# Mutating a minibinder against DndE

The target is DNA sulfur modification protein DndE, or possibly one domain of it: MTLNKLHNTTIVSTELTHSRIKKLATKIGVSEDIISRLALGISIREGPVSDEWVPTKFNDEIIPESINSGKSLKGKTLFKNELALWMVLLSNKEGKMDSIEAARRKFILHWERGVEIITKEDNGEDWINLIASLYSPQDSQ

The starting design is a minibinder of 75 residues: DVIDYLNRYPIFSQALAIIKKKYRKYKTKKELIKAAKKLLDKIAEDDDEDDEFMKEELEEFIEELEDDDDEEEEE

In silico complex, binder last:
Amino acid sequence: MTLNKLHNTTIVSTELTHSRIKKLATKIGVSEDIISRLALGISIREGPVSDEWVPTKFNDEIIPESINSGKSLKGKTLFKNELALWMVLLSNKEGKMDSIEAARRKFILHWERGVEIITKEDNGEDWINLIASLYSPQDSQ
Amino acid sequence: DVIDYLNRYPIFSQALAIIKKKYRKYKTKKELIKAAKKLLDKIAEDDDEDDEFMKEELEEFIEELEDDDDEEEEE
Repeated sequence: MTLNKLHNTTIVSTELTHSRIKKLATKIGVSEDIISRLALGISIREGPVSDEWVPTKFNDEIIPESINSGKSLKGKTLFKNELALWMVLLSNKEGKMDSIEAARRKFILHWERGVEIITKEDNGEDWINLIASLYSPQDSQ
Repeated sequence: DVIDYLNRYPIFSQALAIIKKKYRKYKTKKELIKAAKKLLDKIAEDDDEDDEFMKEELEEFIEELEDDDDEEEEE
């Protein structure tokens, strides 16, 4: 079928999301693809994302000078062997995807929104508290 | 509900991957046992039968870490 097209494509974020992913990966001490998959799951769980959604830069956020492009991530790296699962989860929240390109755009939006959610939840506590709060958020703020 | 479980699984899966990766990087089993137990407490708060697989996986991982604690070098 056509699912392999998502494995072979590349998704690209904004520079802001790239900066956020690097900071989170450094703070937590894990790879950027783990941060990306965590973000994807969090955003899809949250519900549908508007086609017009864009990340909001916070007043105290600084994009490092070393960041001059968005993060590129291959579908194979993001989805690994679970692409079918990711498609079921996306479709459950967004409805039937009319094309692979539509799914790709929704995955990019969820990727970036998920990274923003994690960034907002990061209140300076240690990584243990951060992971626990992301699994079961009780506070919708 | 199977769909509700599937929505939580990627988050659980990556949270557990973080804990396992930090073990390889920092080798601080006490901190990792604490982190795993905190995550287990959060899963238990939902009191959801569908989460039993995740609870069992975490409990098994904690037991593995506690058993390996005796294999650390003493010098």

The site on the target is mostly helical. It takes in residues from Ile28 to Arg45, including a short loop at Gly29, Val30 and Ser31, along with stretches from Leu85 to Lys93 and from Trp127 to Pro137. All structures and binding changes described here come from a computational model that judges predicted interfaces, and none is measured.

Each mutation is made in the binder and compared with the best design so far. At first that is the starting design, which the model cannot place on the target with confidence.

## K25R

Binder Lys25, in helix 1, has no reliable contacts while the placement is uncertain. Does K25R cost anything in binding to the target?

No, predicted binding holds about level, and the starting design stays. Arg25 finds no lasting contact with the target. Arginine keeps the positive charge and offers more hydrogen-bond donors, but here they appear to have no partner.

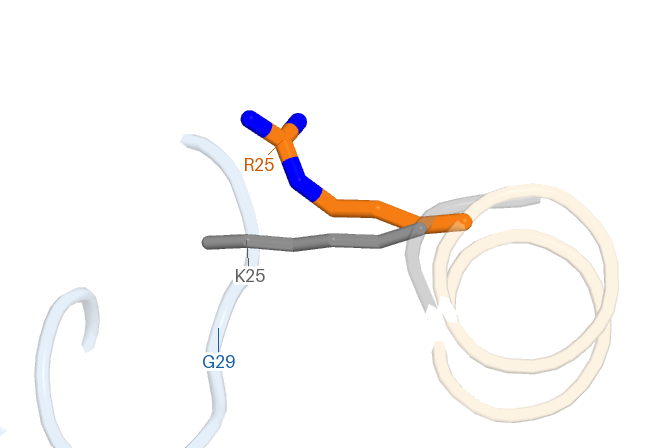
K25R near target Gly29, with the old side chain in gray, the new one in orange and the target's residues in blue. Each close-up shows one of several predicted models, with close polar atoms joined by dashes; only those that persist from model to model count as bonds in the text.

## K22N

Binder Lys22, also in helix 1, likewise has no established partner. Is the K22N variant a weaker or stronger partner for the target?

Apparently neither, in the model, so the mutation is set aside. With the shorter, uncharged asparagine the placement is still uncertain, and the result says little about what this position needs.

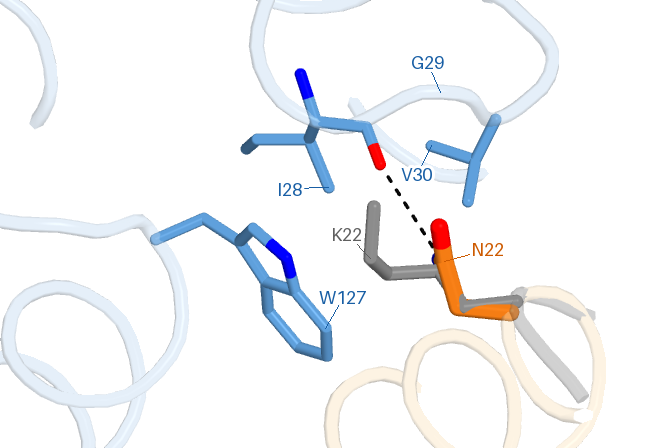
K22N with target Ile28, Gly29, Val30 and Trp127.

## K38M

Binder Lys38 lies in helix 2, with no dependable contacts in the starting design. If K38M were adopted, would it be worth keeping for binding purposes?

Not especially; predicted binding barely changes, and lysine stays. Met38 does rest against target Ile128, Asn129 and Ala132. A flexible, nonpolar chain is a reasonable match for the isoleucine and alanine, but these contacts bring no evident advantage.

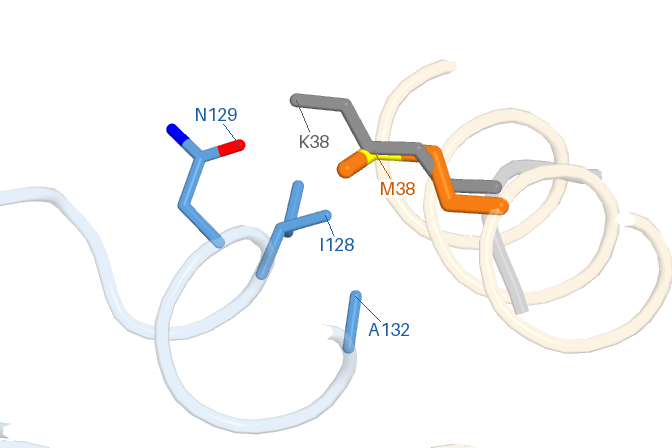
K38M with target Ile128, Asn129 and Ala132.

## I3V

Binder Ile3, near the start of helix 1, cannot yet be assigned a partner. Is I3V harmful or helpful?

Neither, according to the prediction, and it is not kept. Valine is one carbon smaller but similarly branched and nonpolar, and the model remains unsure where the binder sits.

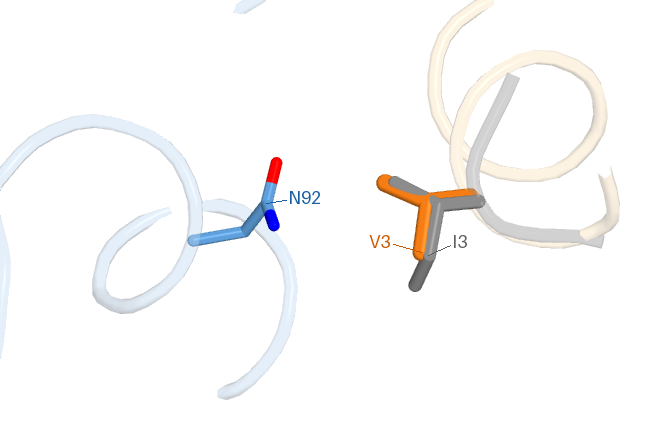
I3V near target Asn92.

## K22Y

Binder Lys22, still without defined contacts, is now replaced by an aromatic residue. Relative to the best design so far, is the K22Y variant a tighter or a looser binder?

Neither; predicted affinity roughly matches, so the starting design stands. Tyrosine offers a broad ring for packing, yet it settles the placement no better than asparagine does.

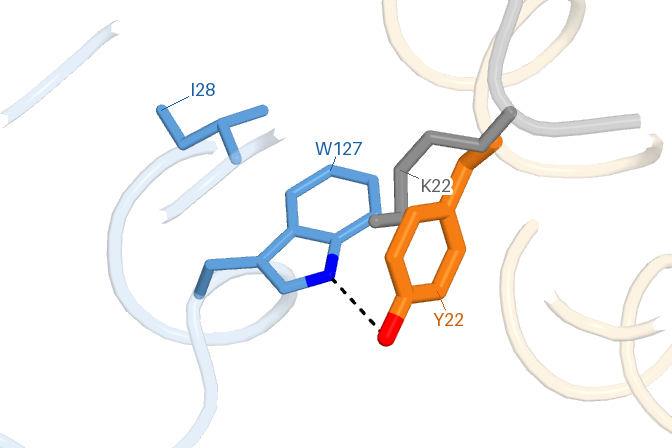
K22Y with target Ile28 and Trp127.

## P10A

Binder Pro10 falls within helix 1 and has no contacts that can be trusted. Does P10A cost anything in binding?

No, it gains predicted binding and becomes the best design so far. Ala10 sits against target Trp86. Proline lacks the backbone NH needed for helical hydrogen bonding, whereas alanine strongly favors a helix. The gain may therefore come as much from a more regular helix 1 as from the small new contact.

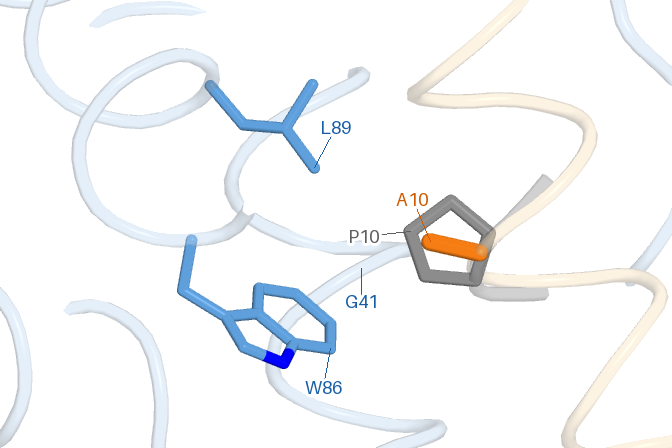
P10A with target Gly41, Trp86 and Leu89.

## A15L

In the P10A design, binder Ala15 in helix 1 only grazes target Ile131. Is the A15L variant a weaker or stronger partner?

Stronger, the model suggests, and A15L is carried forward with P10A. Leu15 reaches target Leu38, Ile131 and Tyr135, while binder Phe12 loses its contact with Tyr135. Leucine probably fills a hydrophobic space that alanine is too small to occupy, bridging two parts of the site.

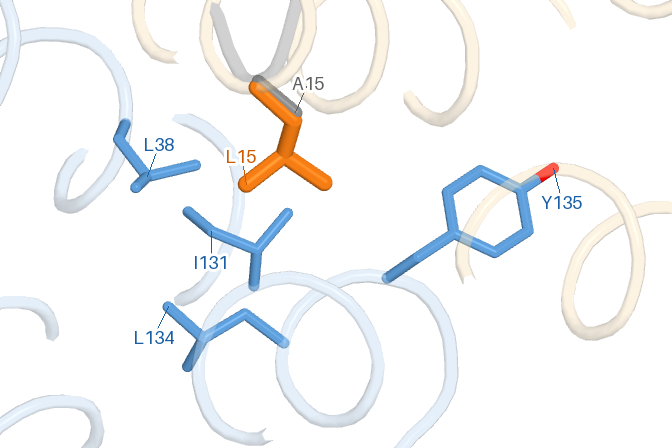
A15L with target Leu38, Ile131, Leu134 and Tyr135.

## D50E

Binder Asp50, in helix 3, has no persistent contact with the target. Would D50E be worth keeping for binding purposes?

Not especially; computed binding hardly moves, and aspartate stays. Glu50 makes no regular contact either. Lengthening an acidic side chain by one carbon probably matters little when nothing on the target is within reach.

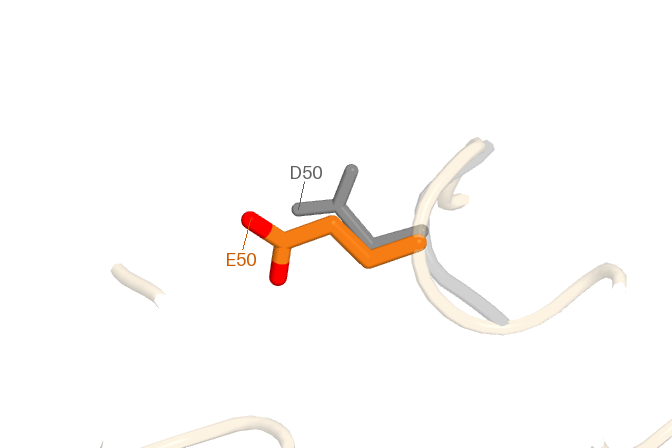
D50E, with no target residue close enough to be drawn.

## L32F

Binder Leu32, in helix 2, lies against target Trp127. Is L32F harmful or helpful?

Harmful, by the prediction, so leucine stays. Phe32 still touches Trp127, but binder Ile18 no longer does. Pairing two aromatic rings can be favorable, yet here the bulkier, more rigid side chain may disturb the packing around it.

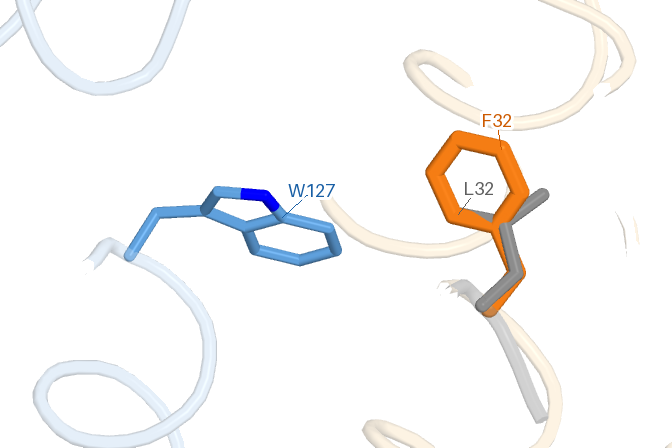
L32F beside target Trp127.

## I3V again

In the P10A + A15L design, binder Ile3 touches target Val88 and Asn92. Does I3V make a tighter or a looser binder in this setting?

Neither; modelled affinity is about the same, and isoleucine stays. Val3 keeps both contacts, which suggests that the extra carbon is dispensable. Elsewhere, binder Lys38 picks up target Ile128 and binder Lys21 loses target Val30.

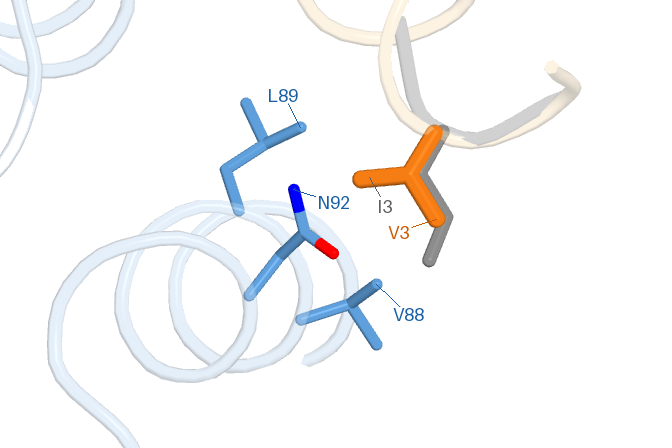
I3V with target Val88, Leu89 and Asn92.

## L6W

Binder Leu6, in helix 1, leans on target Leu85. Does L6W cost anything in binding?

There is no predicted cost, but no clear gain either, and the mutation is not kept. Trp6 touches both Leu85 and Val88 of the target, and binder Lys38 again meets target Ile128. There seems to be room for a large ring here, although the added contact does not translate into an improvement.

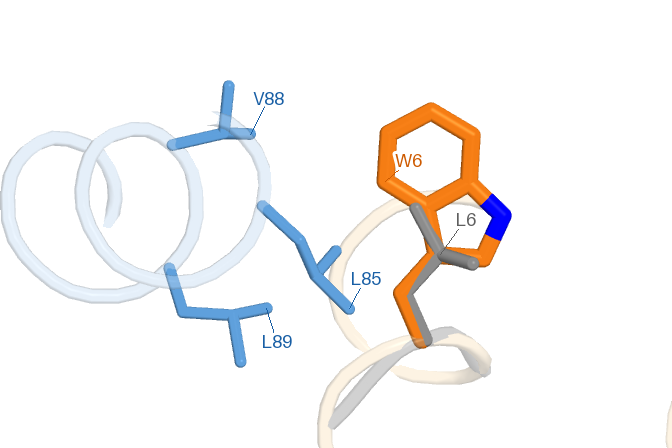
L6W with target Leu85, Val88 and Leu89.

## K21Q

Binder Lys21, in helix 1, rests on Val30 in the target's loop. Is the K21Q variant a weaker or stronger partner?

Stronger, it appears from the model, and P10A + A15L + K21Q becomes the best design so far. Gln21 keeps Val30, adds target Ile34, and hydrogen-bonds to both the backbone and the side chain of target Ser31. Its amide can donate and accept hydrogen bonds, whereas lysine's tip can only donate, which may explain the better fit to the loop.

Other contacts shift as well. Binder Lys34 and Lys38 come against target Ile128, while binder Ile18 leaves target Ile131.

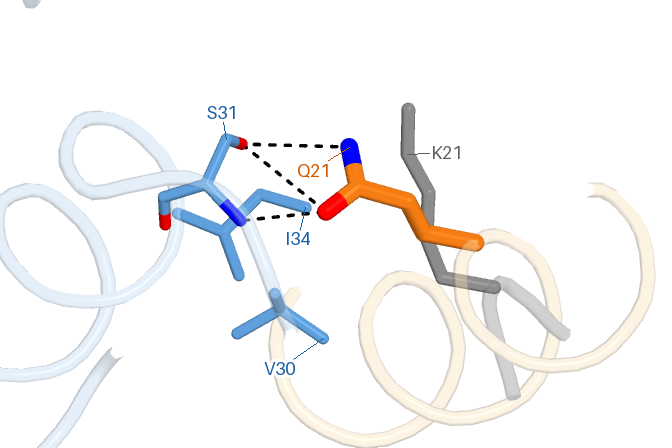
K21Q with target Val30, Ser31 and Ile34.

## K22N again

Binder Lys22 now hydrogen-bonds to the backbone of target Ile28 and lies along target Val30 and Trp127. If K22N were adopted, would it be worth keeping?

No, predicted binding declines, and lysine stays. Asn22 retains the hydrogen bond and the Trp127 contact but loses Val30. Binder Glu31 also loses its hydrogen bond and packing with Trp127, although binder Ile18 gains target Ile131 and binder Lys25 gains target Gly29.

Lysine's long carbon chain probably supplies packing that asparagine cannot. The same mutation may look neutral in the starting design because there is no settled interface to disrupt.

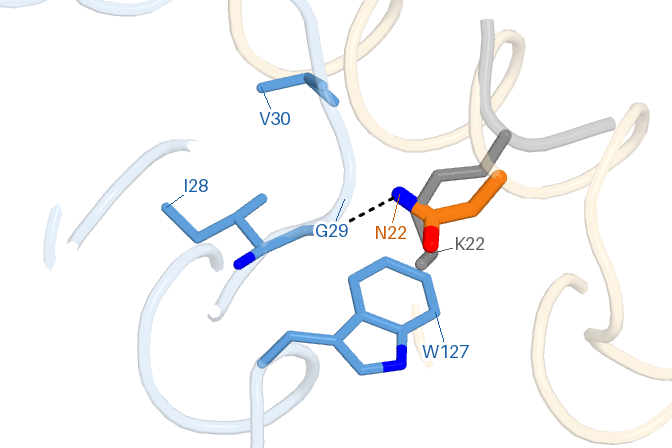
K22N with target Ile28, Gly29, Val30 and Trp127.

## L32F again

With K21Q in place, binder Leu32 still sits against target Trp127. Is L32F harmful or helpful here?

Harmful again in the model, and it is dropped. Phe32 keeps Trp127, but binder Ile18 trades target Ile28 for Ile131, binder Lys22 gains packing against Ile28, and binder Gln21 loses target Ile34. In both settings, contacts made by helix 1 are rearranged, which suggests that the ring is too bulky for this position.

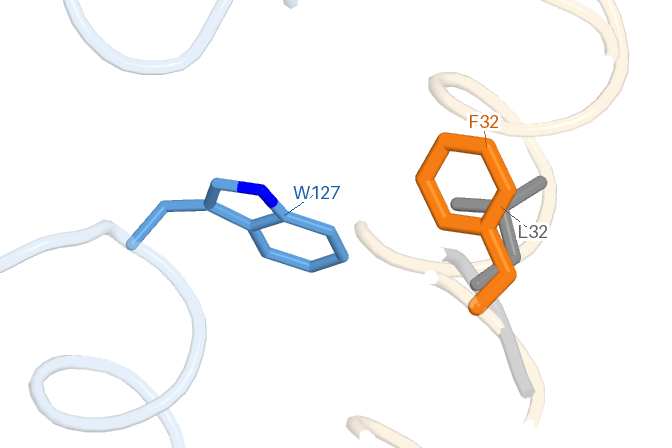
L32F beside target Trp127.

## M54Q

Binder Met54, in helix 3, makes a nonpolar contact with target Tyr135. Relative to the best design so far, is the M54Q variant tighter or looser?

Looser, as computed, so methionine stays. Gln54 forms a hydrogen bond to Tyr135 in place of the packing, and binder Asp51 forms another. Polar groups must give up bonds to water to make such interactions, so they may not repay the loss of a hydrophobic contact with the ring.

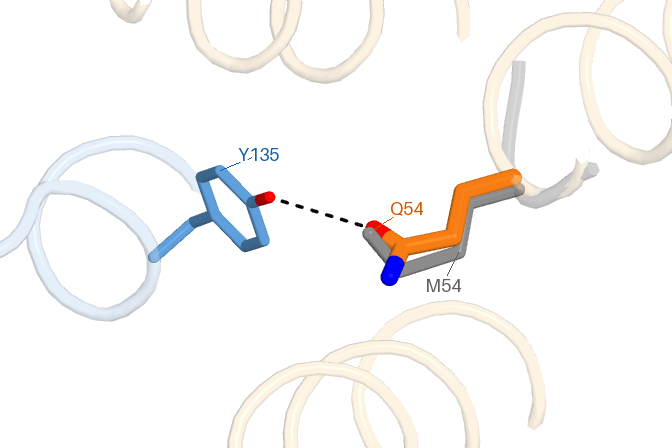
M54Q beside target Tyr135.

## E31Y

Binder Glu31, in helix 2, hydrogen-bonds to target Trp127 and touches both it and Ile128. Does E31Y cost anything in binding?

No, predicted binding holds without clearly improving, and glutamate stays. Tyr31 keeps only the Ile128 contact. The contacts do not explain why losing Trp127 is tolerated, but the result suggests that this hydrogen bond is not essential.

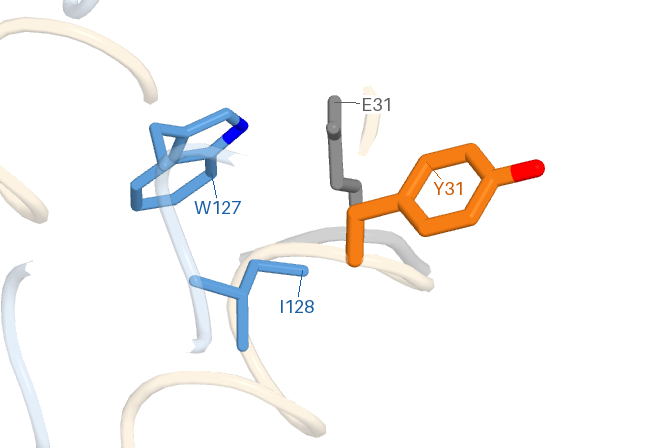
E31Y with target Trp127 and Ile128.

## K25R again

In the P10A + A15L + K21Q design, binder Lys25 just brushes target Gly29. Is the K25R variant a weaker or stronger partner now?

Stronger, by the prediction, and the mutation is kept. Arg25 hydrogen-bonds to the backbone of Gly29 and lies against target Val30. Its long side chain and guanidinium tip are well suited to reaching a loop carbonyl. This mutation makes no evident difference in the starting design, so its benefit probably depends on helix 1 already being seated beside the loop.

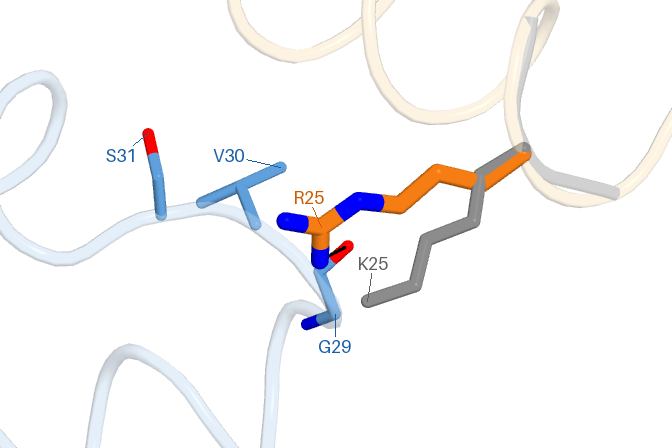
K25R with target Gly29, Val30 and Ser31.

## The resulting design

The best design overall carries P10A + A15L + K21Q + K25R, all in helix 1. It is predicted to bind far better than the starting design, and the model is confident of its interface.

Its sequence is: DVIDYLNRYAIFSQLLAIIKQKYRRYKTKKELIKAAKKLLDKIAEDDDEDDEFMKEELEEFIEELEDDDDEEEEE

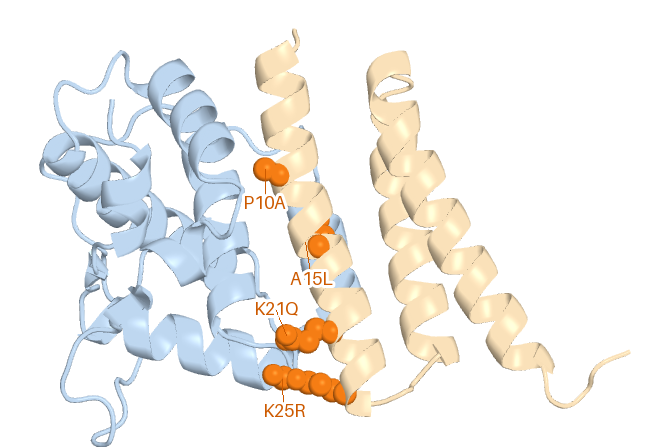
The whole final complex, with the target in pale blue, the binder in pale orange and the side chains that differ from the start as orange spheres.

## What does this target want from a binder?

The predictions favor a regular helix with a largely nonpolar face laid across the site. On the binder, that means alanine over proline at position 10, beside target Trp86, and leucine over alanine at 15, against target Leu38, Ile131 and Tyr135. Binder Ile18 and Ile19 cover target Trp127, while binder Asn7 and Gln14 hydrogen-bond near Arg45 and to Arg37 of the target, respectively, though these four positions are untested.

At the target's loop, the model prefers long side chains that both pack and hydrogen-bond. Binder Gln21 bonds to Ser31, Lys22 to the backbone of Ile28 and Arg25 to the backbone of Gly29, and all three touch Val30.

Helix 2 supports this face along target Trp127, Ile128 and Ala132, with leucine favored over phenylalanine at binder position 32. Methionine is favored over glutamine at 54, although Met54 is not among the final design's contacts. The mutations tried at binder positions 3, 6, 31, 38 and 50 make little predicted difference.

The predictions argue against proline at 10, a short side chain at 22, extra bulk at 32, and trading nonpolar contact with target Tyr135 for hydrogen bonds. They also favor retesting neutral mutations once the binder has a settled position, since the same change can then help or hurt.